Reshaping a nanobody against a UspA domain protein

The target is a UspA (universal stress protein A) domain-containing protein from an unclassified alphaproteobacterium, and the binder is a 112-residue nanobody. Every structure and binding effect described here comes from prediction rather than measurement.

Target sequence: MTGDVNFPLFMVCIDSQQHESAAISYACQHALASGGRIGLFQTMELDEFQNWATVEDKMKQELREAGEKELWHIAGHIKETYNLIPEFYIEEGMPLDALIRLSAQENLFEIIVSCEKSDLPDYMDVKKVRKLLAPIVFTPEKTI

Starting nanobody: EVQLVESGGGLVQAGGSLRLSCVASGIDISLHANAWYRQPPGNERDWVATILDNLKDYADSVKGRFTVSRDNAKNTLYLQMNSLEPEDTATYYCWDYSSEIWGQGTLVTVSS

Structure prediction before any mutation:
């Protein structure tokens, strides 16, 4: 029953498997309790190319495939632990810009960001956060 | 010991079909994401397809021609390859994301 696009989407912003444990656990437990869905969110590393519009299609495909490899690894662990199958969101551009777009287009219930993320400041630009159409949740260090 | 063993490769004419199998032992693949990769002669290993439960994804070059599937009772991953082209010539490998192991590969040769 989970996975229907009409159900609430809990979006986990992925950095590394180790740093997203608490964020993944939070999102999965809440998705299970509500009958919701899990999304794994990642941005492509545009800064390497200065301008996404000039990146060759082959290079874009290679970046997307690299991001998907990490997400498939995480998805396997989510399936094993929670019996949930996440949806993948590999987006271009800065994270909050992408999340603003996604919050307008999806039944996005919550955005979950670990406080341990190496790029945490990219998720804390107050001017952009105010434009989100879904709450953003910052999970503390894994203590469990 | 965890092992992945590919089979079903061979020589086929362009336009033909093959089904590859990857039998797993030492793990339960139904709990993992699994993938097919291929290595054309003299080239790097390229991603082909991934499956996790009912979720499947494919490289653009094989969409519509290849289908990945699993038989969980047999602990076996499959790749159905239709409308084969000479560019599909490669050694095909299966991969398990959780255990991070490769099979030994099975050679597919597509002749004109």
């Amino acid at each position: 029953m989970t996975g229907d696009v009409n159900f609430p989407l809990f979006m986990v912003c992925i950095d590394s498997q180790q740093h997203e444990s608490a964020a993944i656990s939070y999102a999965c437990q809440h998705a299970l309790a509500s009958g919701g869905r899990i999304g794994l969110f990642q941005t492509m590393e545009l800064d390497e190319f200065q301008n996404w519009a000039t990146v060759e299609d082959k290079m874009k495909q290679e970046l997307r495939e690299a991001g998907e490899k990490e997400l498939w690894h995480i998805a396997g662990h989510i399936k094993e632990t929670y019996n949930l199958i996440p949806e993948f969101y590999i987006e271009e551009g800065m994270p909050l810009d992408a999340l603003i777009r996604l919050s307008a287009q999806e039944n996005l219930f919550e955005i979950i960001v670990s406080c341990e993320k190496s790029d945490l400041p990219d998720y804390m630009d107050v001017k952009k956060v105010r434009k989100l159409l879904a709450p953003i949740v910052f999970t503390p260090e894994k203590t469990i | 010991e965890v092992q992945l063993v590919e089979s079903g490769g061979g020589l086929v004419q362009a336009g033909g079909s093959l089904r590859l199998s990857c039998v797993a032992s030492g793990i339960d693949i139904s709990l993992h994401a699994n993938a097919w990769y291929r290595q054309p002669p003299g080239n790097e290993r390229d991603w082909v397809a991934t499956i996790l439960d009912n979720l499947k994804d494919y490289a653009d070059s094989v969409k519509g021609r290849f289908t990945v599937s699993r038989d969980n009772a047999k602990n076996t991953l499959y790749l159905q390859m239709n409308s084969l082209e000479p560019e599909d010539t490669a050694t095909y490998y299966c991969w398990d994301y959780s255990s991070e192991i490769w099979g030994q590969g099975t050679l597919v040769t597509v002749s004109s």

Numbering is sequential along each chain, not by an antibody scheme. The site is a helical face of the target from Q61 to E80, plus the loop and strand from N83 to F88. Each trial alters the reference, meaning the best design so far, and is compared with it.

1. The binder's L55, in CDR2, rests against target W72 and I85. How would you describe the impact of L to Y at position 55 on binding? Result: Negative, by prediction. The variant has no reliable pose, perhaps because a broad, rigid ring fits poorly where leucine sat. The starting design remains the reference.

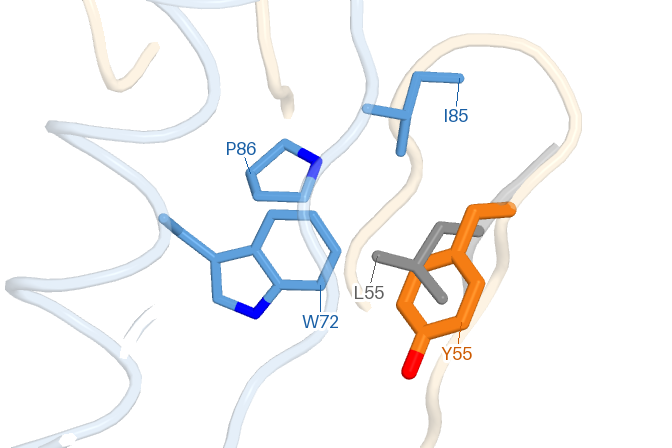
L to Y at position 55 beside target W72, I85 and P86, with the old side chain gray, the new one orange and target residues blue. Each close-up shows one of several predicted models, with close polar atoms joined by dashes; the text follows the consensus of the predictions, so the two can differ.

2. The binder's L31, in CDR1, only grazes target G76, K79 and E80. Does L to N at position 31 loosen the hold on the target? Result: No, the predicted hold becomes firmer. N31 settles against K79, and a polar amide probably suits these charged neighbors better than leucine does. This variant becomes the reference.

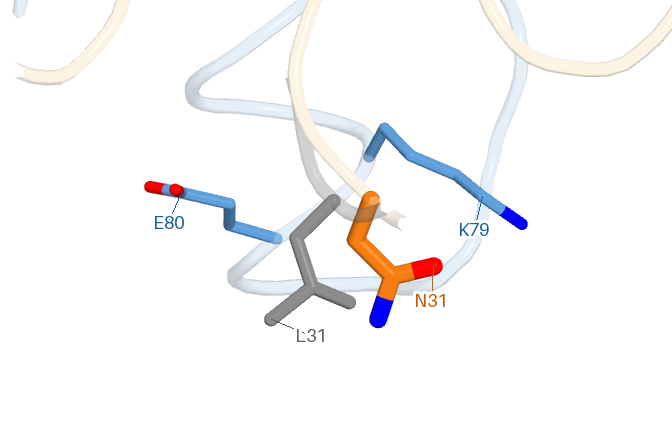
L to N at position 31, with target K79 and E80.

3. The binder's A33, in CDR1, lightly touches target W72 and G76. True or false: A to K at position 33 strengthens binding. Result: False; predicted binding gets much weaker. No dependable pose emerges, suggesting that a long, charged side chain has no room so close to the helix. A33 stays.

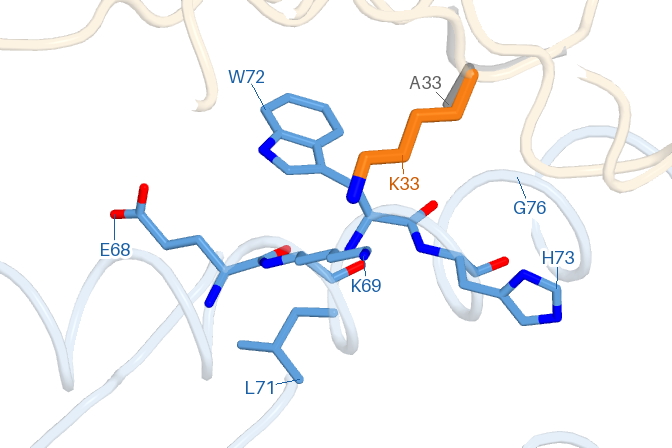
A to K at position 33, overlaid on the earlier pose near target W72, H73 and G76.

4. While A33 brushes target W72 and G76, the binder's Y97, in CDR3, lies against target W72 and H73 and forms a backbone hydrogen bond with H73. With A to R at position 33 and Y to T at position 97, is the binder stronger or weaker? Result: Far weaker, as modelled, with no trustworthy pose. Crowding at 33, loss of the ring at 97, or both could be responsible. Neither substitution is kept.

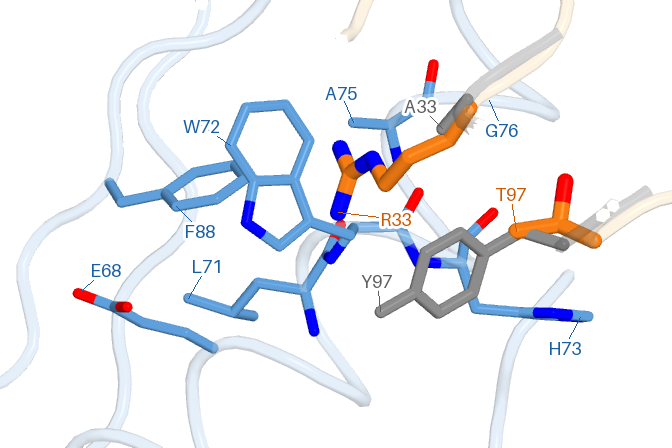
A to R at position 33 and Y to T at position 97, overlaid on the earlier pose near target W72, H73 and G76.

5. In the current reference, the binder's L55 leans on target W72. Is L to K at position 55 bad news for binding? Result: No, the prediction is good news. K55 reaches W72, I85 and F88, although binder Y97 loses its backbone hydrogen bond to target H73. Lysine's long, slender stem can plausibly lie along this nonpolar patch while its charge stays exposed to water. K55 joins the reference.

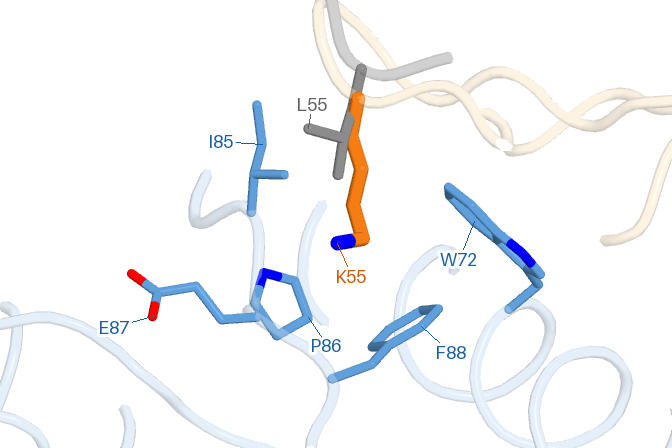
L to K at position 55, with target W72, I85 and F88.

6. The binder's D57, in CDR2, sits near target E68, and both are negative. Would you estimate that D to R at position 57 strengthens, weakens or preserves binding? Result: Preserves it, by this estimate. R57 lies against target W72, and binder N31 gains contact with target E80, but no salt bridge to E68 appears. The original repulsion may cost little. The reference keeps D57.

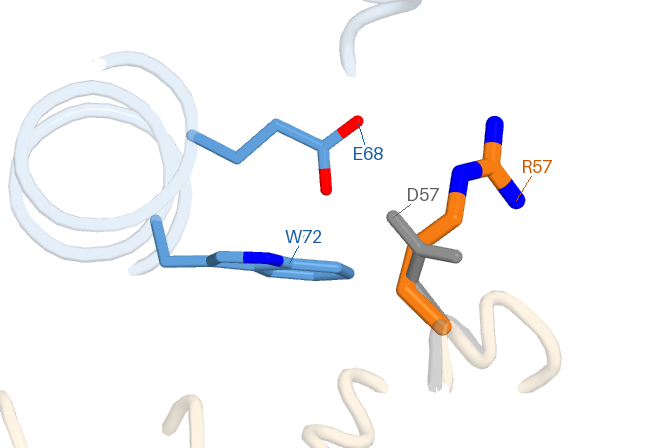
D to R at position 57, with target E68 and W72.

7. The binder's S98, in CDR3, hydrogen-bonds to target E80. What impact does S to H at position 98 have? Result: A negligible one on predicted binding. H98 merely skims H73 and E80, and binder H32 stops resting on E80. Binder A33, L52 and D53 gain contact with target W72, G76 and K79 respectively, which may offset those losses. S98 stays.

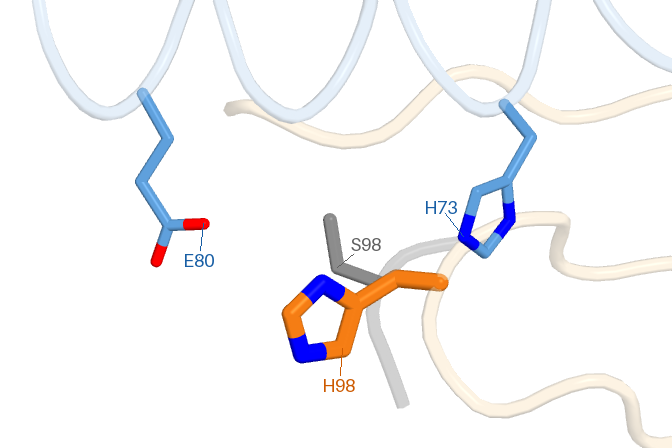
S to H at position 98, with target H73 and E80.

8. The binder's N31 rests on target K79. Does N to Q at position 31 reduce the hold? Result: No, the computed hold is about the same. Q31 makes only glancing contact with target G76, K79, E80 and N83, so polarity may matter more here than an exact fit. N31 is retained.

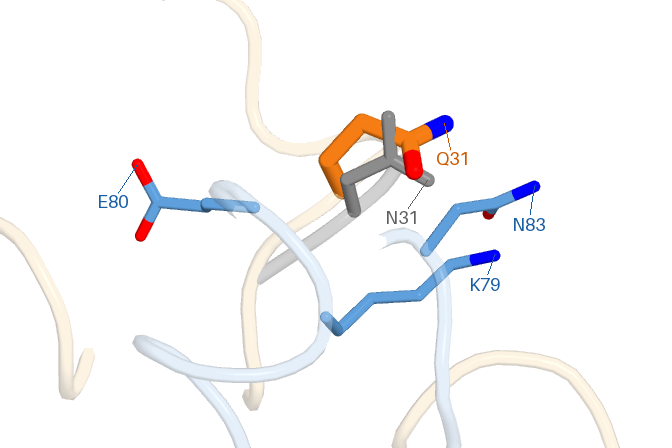
N to Q at position 31, with target K79, E80 and N83.

9. The binder's K55 spans target W72, I85 and F88. True or false: K to Q at position 55 strengthens binding. Result: False; binding is predicted to fall sharply. Q55 keeps only I85, and the binder's framework residue D60 loses contact with target Q61. Shorter and uncharged, glutamine seems unable to cover the patch as lysine does. K55 stays.

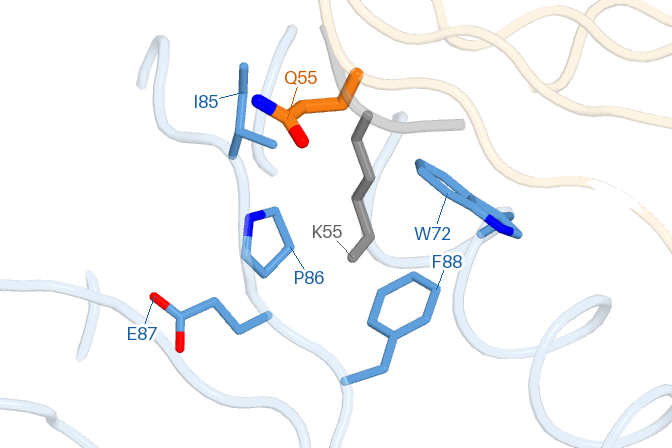
K to Q at position 55, with target W72, I85 and F88.

10. The binder's L52, in CDR2, nestles against target W72, A75 and K79. Does G in its place, L to G at position 52, make a stronger binder or a weaker one? Result: A much weaker one, by prediction, with no settled pose. Glycine likely leaves a gap in the nonpolar center of the interface and may also loosen the loop. L52 stays.

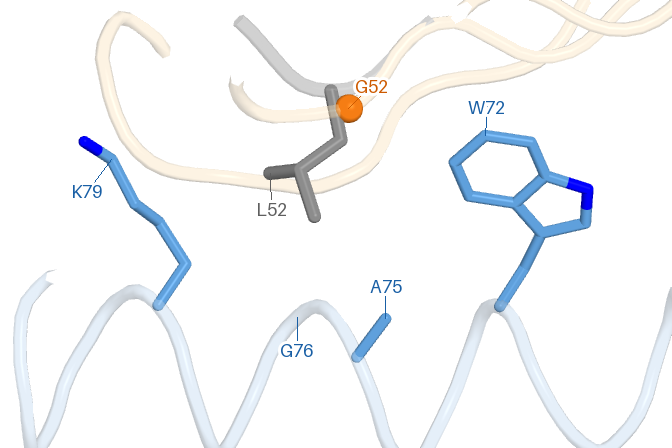
L to G at position 52, overlaid on the earlier pose with target W72, A75, G76 and K79.

11. The binder's N34, in CDR1, has no consistent target contact, and its N54, in CDR2, just brushes target I85. Are N to L at position 34 and N to T at position 54 together bad news for binding? Result: No, they are predicted to be good news. Neither position changes its contacts, while binder D53 trades its salt bridge with target K79 for simple packing. These contacts do not explain the gain, and neither substitution can be credited alone. Both enter the reference.

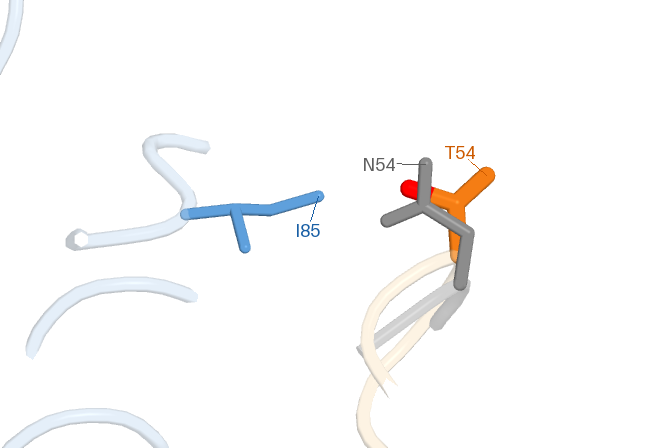
N to T at position 54, with target I85.

12. The binder's A33 lightly touches target W72 and G76, and its L52 presses on target W72, A75 and K79. Do A to T at position 33 and L to Y at position 52 strengthen, weaken or preserve binding? Result: They weaken it greatly, by this estimate, and the pose becomes uncertain. Both add bulk against the helix, so crowding is plausible, though either could be the cause. The reference is unchanged.

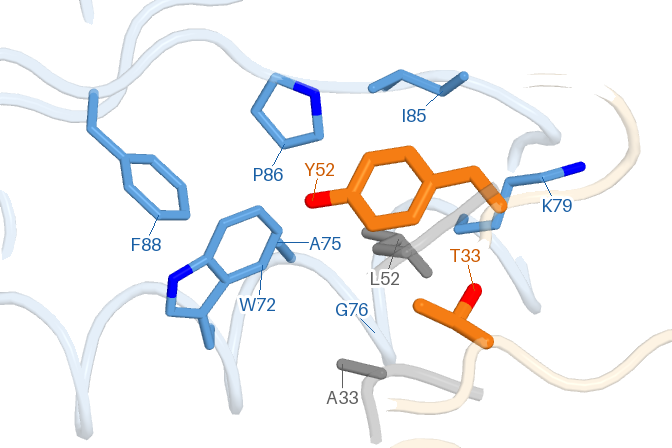
A to T at position 33 and L to Y at position 52, with target W72, A75, G76 and K79.

13. The binder's S98 still hydrogen-bonds to target E80. How would you describe the impact of S to N at position 98? Result: Positive, as modelled. N98 keeps that bond, rests on target G76 and hydrogen-bonds to its backbone. Binder H32 switches from packing on E80 to hydrogen-bonding with it, and binder L52 gains contact with G76. A compact amide seems to link partners that neither serine nor histidine joins. N98 is carried forward.

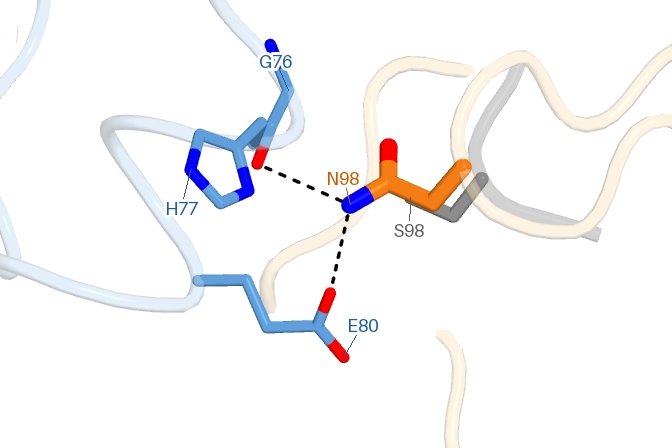
S to N at position 98, with target G76, H77 and E80.

14. The binder's Y97 now lies across target K69, W72 and H73. Does Y to R at position 97 loosen the hold? Result: Yes, the predicted hold is greatly reduced, and no reliable pose remains. Arginine probably cannot replace the aromatic packing, and it brings positive charge toward K69. Y97 stays.

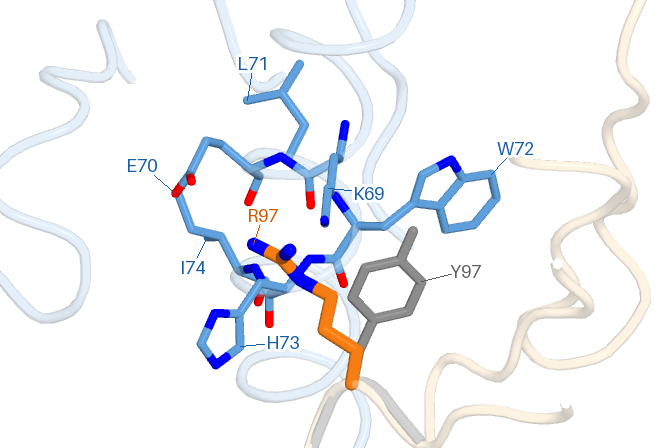
Y to R at position 97, overlaid on the earlier pose near target K69, W72 and H73.

15. The binder's N31 touches and hydrogen-bonds to target K79, and its E100, in CDR3, does the same with target H73. True or false: N to D at position 31 with E to T at position 100 strengthens binding. Result: False; computed binding is far weaker, without a credible pose. D31 might be repelled by target E80, or T100 might fall short of H73, but this trial cannot separate the two. Both are dropped.

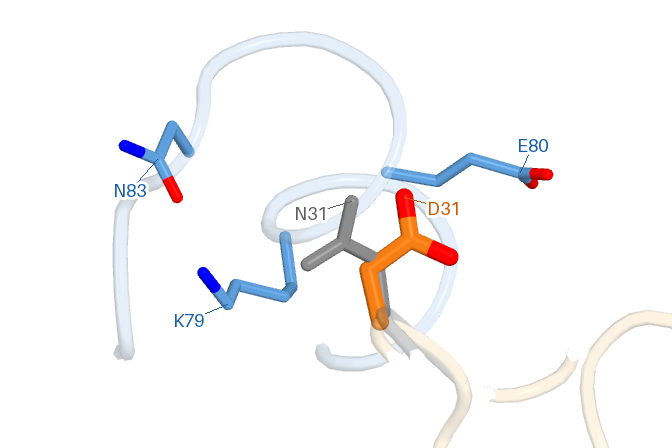
N to D at position 31, overlaid on the earlier pose with target K79, E80 and N83.

16. The binder's Y97 again starts against target K69, W72 and H73. Does Y to K at position 97 give a stronger binder or a weaker one? Result: A far weaker one, by prediction, with no clear pose. As with arginine, a flexible, positive side chain seems a poor stand-in for the ring. The reference keeps Y97.

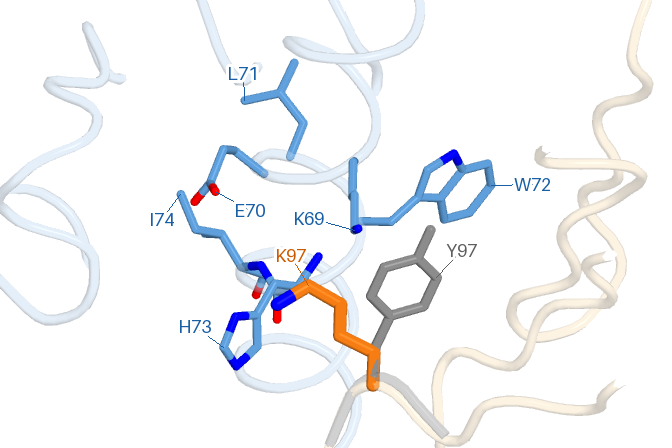
Y to K at position 97, overlaid on the earlier pose near target K69, W72 and H73.

17. The binder's T50, in CDR2, sits against target W72. Is T to K at position 50 bad news for binding? Result: No, predicted binding is neither better nor worse. K50 keeps W72 and forms a salt bridge with target E68, but binder E100 loses its hydrogen bond to target H73. The gain and loss may cancel. T50 stays.

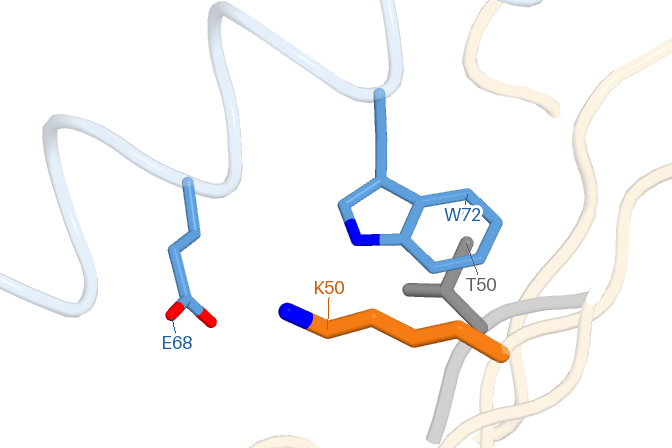
T to K at position 50, with target E68 and W72.

The best design is the reference from trial 13, carrying N31, L34, T54, K55 and N98. Its modelled interface is confident, and its predicted binding is far better than that of the starting nanobody.

Final nanobody: EVQLVESGGGLVQAGGSLRLSCVASGIDISNHALAWYRQPPGNERDWVATILDTKKDYADSVKGRFTVSRDNAKNTLYLQMNSLEPEDTATYYCWDYNSEIWGQGTLVTVSS

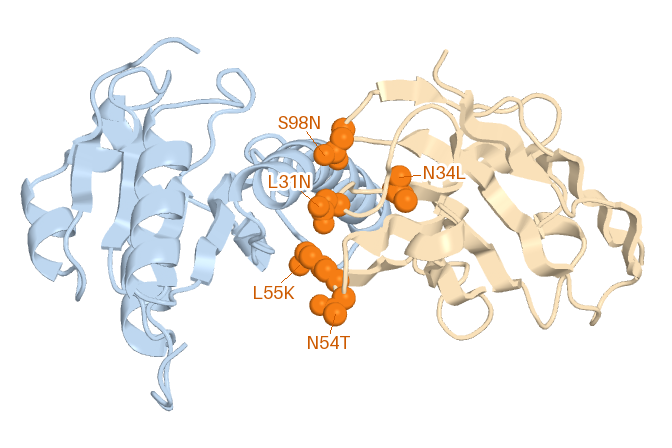
The final complex, with the target pale blue, the binder pale orange and the side chains that differ from the start as orange spheres.

The predictions favor a binder that surrounds target W72, here with A33, T50, L52, K55 and Y97. They favor a small side chain at 33, a medium-sized nonpolar one at 52 and an aromatic ring at 97. At 55, lysine does best of those tried, apparently by stretching to target I85 and F88.

Around target G76, K79 and E80, the predictions favor neutral polar groups: an amide at binder position 31 and asparagine at 98, with H32 also bonding to E80. Binder E100 adds a hydrogen bond to target H73. L34 and T54 are favored as a pair, for reasons the contacts leave open.

The predictions argue against lysine at 33, glycine at 52, tyrosine or glutamine at 55, and arginine or lysine at 97, and they caution against enlarging 33 and 52 together. Placing positive charge at 50 or 57, near target E68, brings no predicted benefit, even when a salt bridge forms.